# A nanobody against a Microbacterium DUF222 domain protein

The surface this nanobody covers is a largely helical patch on a DUF222 domain-containing protein from Microbacterium. Nonpolar side chains mix there with threonines and a histidine, and a neighboring loop supplies a tryptophan.

Target sequence: MTTIDQRCADILAPATELLAATVSAGFNQTGIPSALEAARELRAVLAQGTDGISSDTYLDWHATADDMLESMIRELEQGDPVAARKILTDPRLGLHKLTIACAGMPGW

Starting nanobody sequence: EVQLVESGGGLVQPGGSLRLSCAASGFTISDYSMAWFRQAPGKEREFVAESPSPDSIEYGASVVGRFTMSRDDSKNTVYLQMNSLRAEDTAVYYCAAKEQSSYVPRFQYWGQGTLVTVSS

This is the structural model for those sequences.
Amino acid sequence: MTTIDQRCADILAPATELLAATVSAGFNQTGIPSALEAARELRAVLAQGTDGISSDTYLDWHATADDMLESMIRELEQGDPVAARKILTDPRLGLHKLTIACAGMPGW
Amino acid sequence: EVQLVESGGGLVQPGGSLRLSCAASGFTISDYSMAWFRQAPGKEREFVAESPSPDSIEYGASVVGRFTMSRDDSKNTVYLQMNSLRAEDTAVYYCAAKEQSSYVPRFQYWGQGTLVTVSS
Repeated sequence: MTTIDQRCADILAPATELLAATVSAGFNQTGIPSALEAARELRAVLAQGTDGISSDTYLDWHATADDMLESMIRELEQGDPVAARKILTDPRLGLHKLTIACAGMPGW
Repeated sequence: EVQLVESGGGLVQPGGSLRLSCAASGFTISDYSMAWFRQAPGKEREFVAESPSPDSIEYGASVVGRFTMSRDDSKNTVYLQMNSLRAEDTAVYYCAAKEQSSYVPRFQYWGQGTLVTVSS
């Protein structure tokens, strides 16, 4: 069982690294492997499921988050970190709703 | 020095209306996503409304159709108009700000909150 508090604590580091690594990769493509690693780490957290999580905002984000990450990974593998960043920062599909769901929790 | 100061909370009857304000200082809200959250006793903090940019506003499902958020960038202030209030809207309401260009996925600034009580 995972509470929203526990999920937000677990997801903070991989989400932060993903954003930072994806932006960095847009300036220097040698950063693409780090962005891919961060995306895969975030997918691993999502794969733990949502049992015990009652936050509607989080559940709404989670429902499409894996597809968003898969699209990012495709762009990174094709050498297009600028496109990957646009996916990640899209206000509807990217990390935005995660930021809202975890807002005010420790570290957030 | 950055501050967000909420005001306008109080006691209101079910079906009533209330308007909250959040005055920002130390930064220009036009560069920020501005948001309202609320927290009732014993419950998790809940998203109410967000203006990610000056021309965009999104609402939480529990308040859509009843609450209207607005920004007045010239006064560096955001508002939350709350109509058709219900007992379940009773909470401390918080204003929050997140820089639009931030590389960290969190709201950086929070107000102290203003209490709204809807008494049945």

Residues are numbered sequentially along each chain, without an antibody numbering scheme. Every structure and every effect on binding here is computed, and none is measured.

At the start, the binder's framework residues F37, F47 and W110 together cover target I100, A103 and G104, while E50 in CDR2 hydrogen-bonds to target H96. The binder's CDR3 loop reaches from target T16, L19 and V23 across to T99 and W108. Each candidate is made from the current lead, the best design so far, and compared with it.

## CDR3 beside target T16 and W108

The first candidate carries V104→T, at a binder valine that only grazes target T16 and L19. Predicted affinity rises, and the edit is kept. Threonine makes the same faint contacts, so these do not explain the gain. A hydroxyl may simply suit a partly exposed position better than a methyl group.

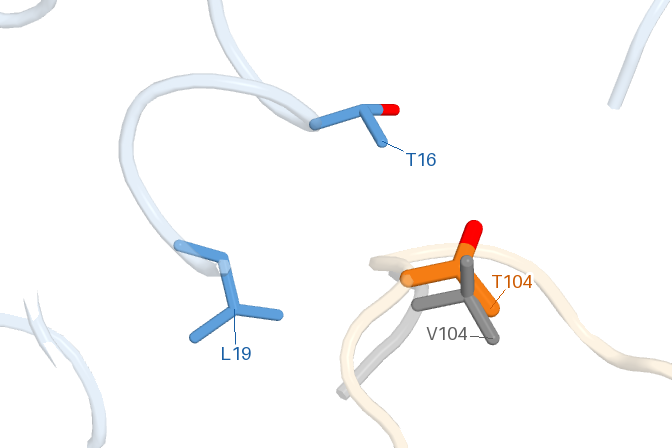
Binder V104→T beside target T16 and L19, with the old side chain in gray, the new one in orange and target residues in blue. Throughout, dashed lines are the polar contacts of just the one model drawn; the description keeps to bonds found in a majority of the models.

Next comes P105→L + R106→T. Binder P105 rests against target A15, T16 and W108 and makes a backbone hydrogen bond to target T99. Binder R106 lies on target W108 and hydrogen-bonds to the backbone of target G107. Predicted binding is stronger, and both edits enter the current lead.

Leucine keeps the proline's contacts and also reaches target L95. Threonine stays on target W108 but gives up the arginine's hydrogen bond, and binder E44 now meets target S55. Fuller coverage of a nonpolar patch is a plausible reason for the gain, although the two edits cannot be credited separately.

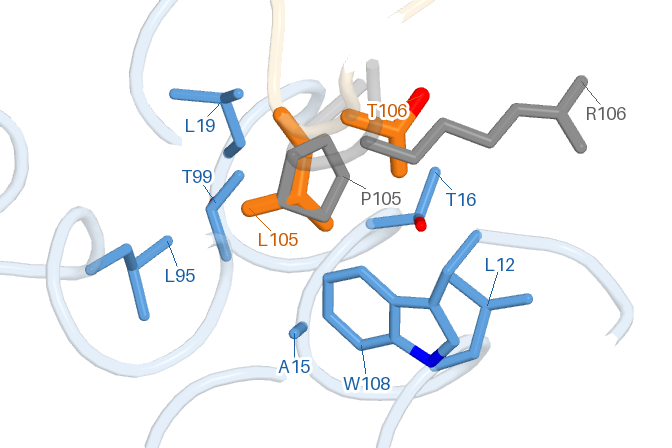
Binder P105→L + R106→T among target L12, A15, T16, L19, L95, T99 and W108.

## CDR3 near target V23 and R85

The edit S101→E replaces a binder serine that has no lasting contact with the target. Computed binding is about the same, and the current lead stands. Glutamate finds no partner either, and the contact between binder E44 and target S55 disappears.

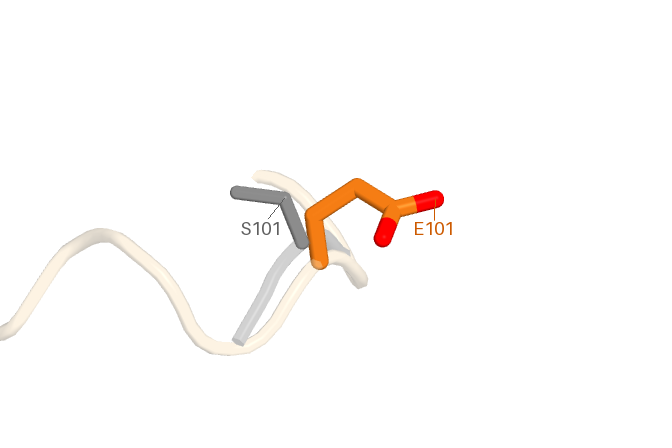
Binder S101→E, with no target residue near enough to be drawn.

With S102→F, a large ring replaces a binder serine that brushes target L19, R85 and T89. Predicted affinity holds level, so serine stays. The ring settles against target R85 and T89, while binder E44 loses target S55. Closer contact at one position evidently need not improve the interface as a whole.

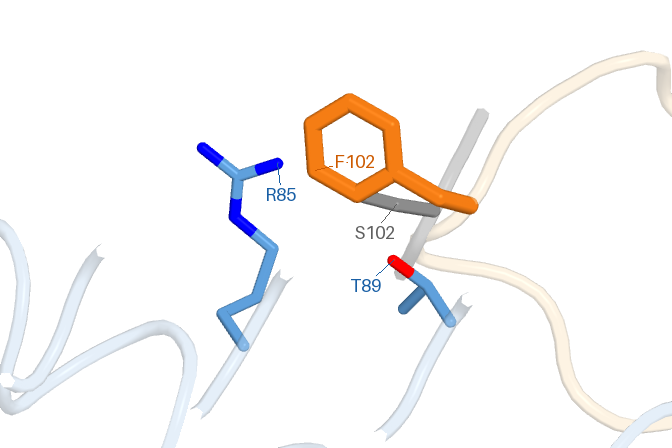
Binder S102→F beside target R85 and T89.

The candidate Y103→W alters a binder tyrosine that leans on target V23 and F27. Predicted binding is essentially unchanged, and the edit is set aside. Tryptophan retains only the contact with target V23, so its larger ring appears to add nothing useful.

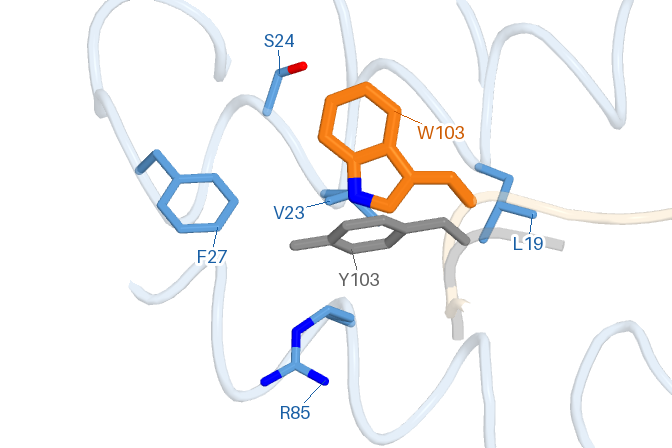
Binder Y103→W near target L19, V23, S24, F27 and R85.

In S101→E + Y103→I, the binder's noncontacting serine changes together with that same tyrosine on target V23 and F27. Computed binding shows no clear change, and neither edit is kept. Glutamate remains clear of the target, isoleucine only skims target L19, and binder E44 leaves target S55. The tyrosine's contacts seem to contribute little in this lead.

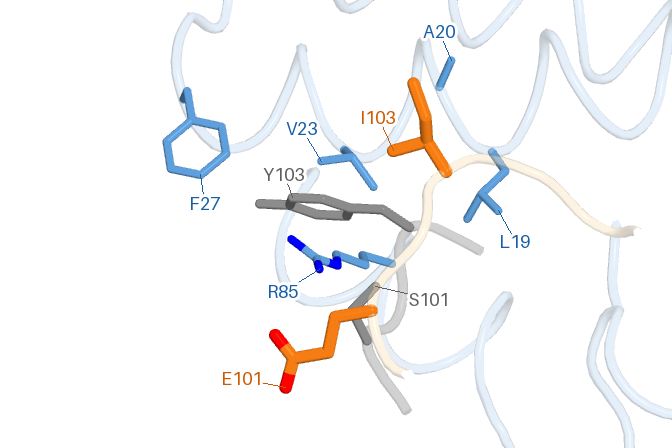
Binder S101→E + Y103→I with target L19, A20, V23, F27 and R85.

The pair K98→I + S102→P replaces a binder lysine lying against target T99 and the serine that brushes target L19, R85 and T89. Computed binding goes up, and this candidate becomes the current lead.

Both new side chains make only light contact, isoleucine with target T99 and proline with target L19 and V23. Binder E50 also comes to rest against target H96. Proline may steady the loop, or removing lysine may spare the cost of partly burying a charge, but the pair does not distinguish these possibilities.

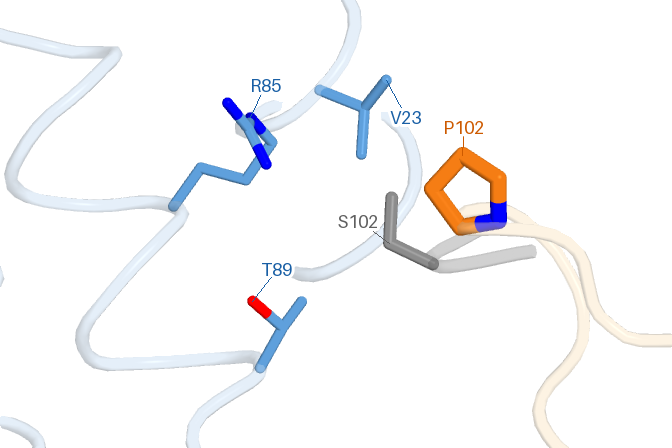
Binder S102→P near target V23, R85 and T89.

## The target surface around T99, I100 and A103

Binder F107 lies across target T99, I100 and A103, and F107→M exchanges its ring for a flexible chain. Predicted affinity falls sharply, so phenylalanine stays. Methionine reaches the same residues only lightly, which suggests that it cannot replace the broad, rigid face of the ring.

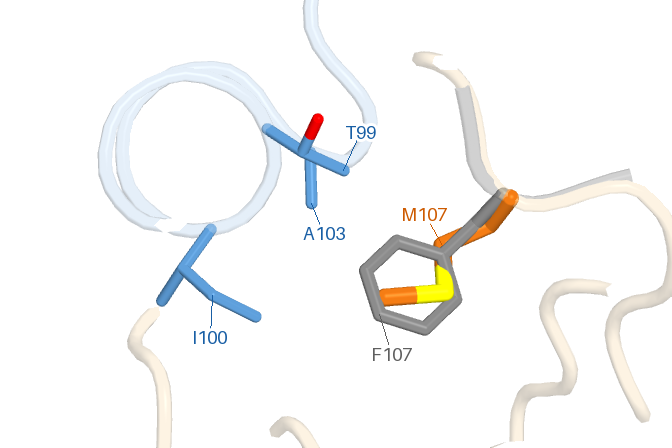
Binder F107→M beside target T99, I100 and A103.

The edit F107→L puts a branched side chain in place of the same ring. Predicted binding is much weaker, and the current lead is retained. Leucine has no persistent contact with the target, and binder L105 loses target T16. New contacts from binder E50, T106 and Q108, to target I100, L12 and A103 respectively, do not compensate. Nonpolar character alone appears insufficient here.

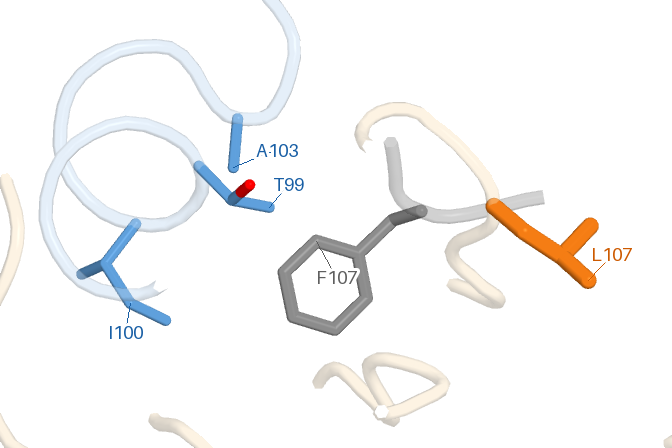
Binder F107→L beside target T99, I100 and A103.

The candidate P102→L + F107→Y changes that phenylalanine along with the binder proline that grazes target L19 and V23. Predicted affinity stays about level, and the pair is not adopted.

Tyrosine holds target T99 and A103 but not I100, while leucine meets target V23 and R85. Binder I98 gains target H96, and binder W110 loses target G104. The result fits a preference for an aromatic ring at binder position 107, though the leucine could be offsetting a cost of tyrosine.

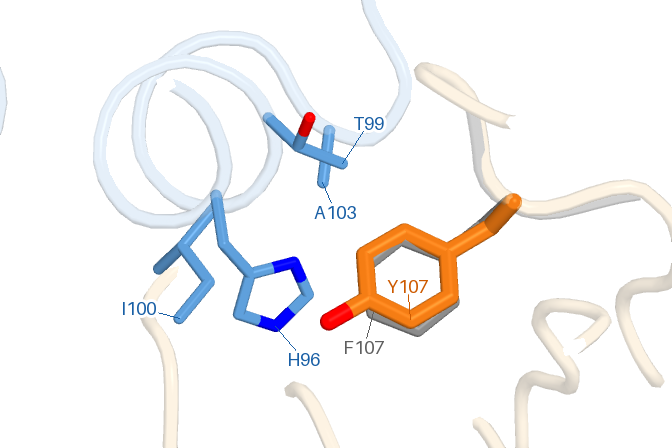
Binder F107→Y with target H96, T99, I100 and A103.

## CDR3 between target L19 and H96

In I98→Q + T104→W, both original binder residues make only glancing contact, isoleucine with target T99 and threonine with target L19. Computed binding goes down, and both edits are dropped. Glutamine skims target H96 and T99, and tryptophan, for all its bulk, still only brushes target L19. The contacts reveal neither the cause nor which edit is responsible.

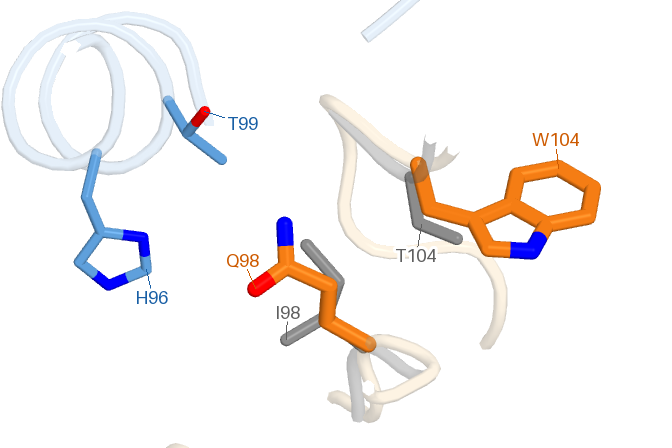
Binder I98→Q + T104→W near target H96 and T99.

The edit S101→E returns, now in a lead containing I98 and P102, where the serine still has no lasting target contact. Predicted affinity rises, and glutamate is carried forward.

The new side chain itself stays off the target. However, binder Y103 leaves target V23, settles against target L19 and T89, and hydrogen-bonds to the backbone of target H96. The gain is probably indirect, arising from a rearranged loop. Since the same edit was neutral earlier, its effect appears to depend on the neighboring residues.

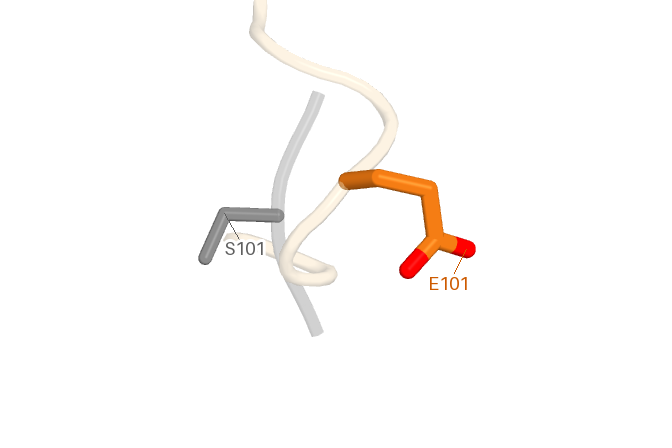
Binder S101→E, with no target residue within drawing range.

The candidate Y103→D replaces the binder tyrosine that now spans target L19, T89 and the H96 backbone. Predicted binding is weaker, so tyrosine remains. Aspartate contacts target L19 and forms a salt bridge with target R85, but loses the T89 contact and the hydrogen bond. The charge pair apparently cannot make up for the tyrosine's reach.

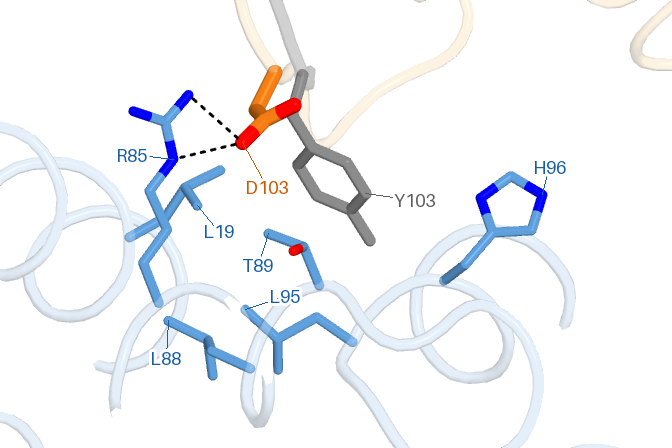
Binder Y103→D among target L19, R85, L88, T89, L95 and H96.

## The contacts at target W108 and T89

Binder T106 sits against target W108, and the next candidate carries T106→P. Computed binding goes down steeply, and the edit is discarded.

Proline still meets target W108. Binder W110 loses target G104, while binder E44 gains target M105 and binder Y103 gains target L95 and H96. These shifts do not readily explain so large a loss. Proline restricts the backbone and removes its amide hydrogen, which may strain the loop between binder L105 and F107.

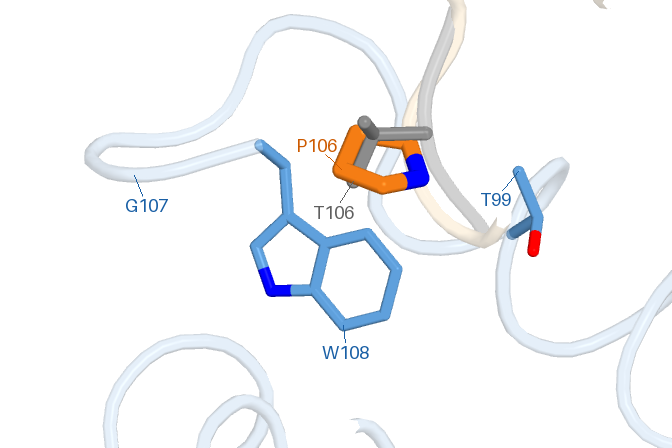
Binder T106→P beside target T99, G107 and W108.

The edit Y103→A trims away the binder ring that touches target L19 and T89, at the residue that hydrogen-bonds to the target H96 backbone. Predicted affinity falls, and the current lead stands. Alanine only grazes target L19, R85 and T89, and the hydrogen bond is gone. Together with the aspartate result, this suggests that tyrosine matters in its new placement, although it was replaceable in the earlier one.

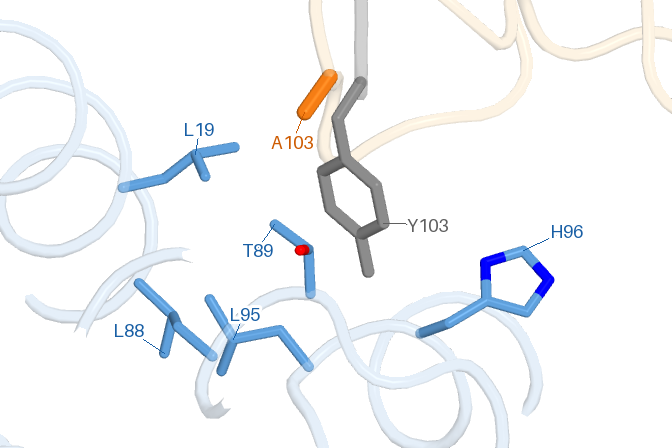
Binder Y103→A with target L19, L88, T89, L95 and H96.

With T106→V, the binder threonine on target W108 trades its hydroxyl for a methyl group. Predicted binding is about the same, and threonine is retained. Valine preserves the contact, so the hydroxyl seems dispensable, consistent with a backbone explanation for the proline result.

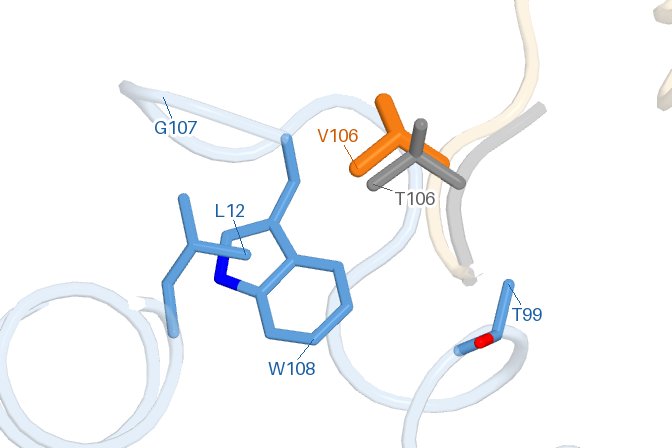
Binder T106→V near target L12, T99, G107 and W108.

## The whole interface

The best design overall carries K98→I + S101→E + S102→P + V104→T + P105→L + R106→T. Its predicted binding is much stronger than that of the starting nanobody, and its interface is modelled with confidence.

Final nanobody sequence: EVQLVESGGGLVQPGGSLRLSCAASGFTISDYSMAWFRQAPGKEREFVAESPSPDSIEYGASVVGRFTMSRDDSKNTVYLQMNSLRAEDTAVYYCAAIEQEPYTLTFQYWGQGTLVTVSS

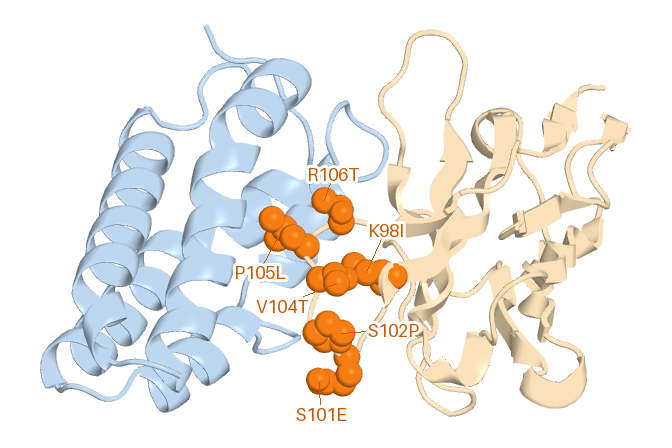
The final complex, with the target in pale blue, the binder in pale orange and the side chains that differ from the start as orange spheres.

The predictions favor an aromatic ring at binder position 107, with phenylalanine covering target T99, I100 and A103. They also favor tyrosine at binder 103 when it can reach target L19, T89 and the H96 backbone. Leucine at binder 105, spanning target A15, T16, L95 and W108, is favored in combination with threonine or valine at 106. Binder F37, E44, F47, E50 and W110 complete the interface, though no edit tests them.

Among binder positions with little direct contact, the predictions prefer T104, and E101 in the company of I98 and P102. Extra bulk at 102 or 103 brings no computed benefit. The binder changes they advise against are methionine or leucine at 107, proline at 106, glutamine at 98 paired with tryptophan at 104, and short replacements for Y103 once it reaches the target's backbone.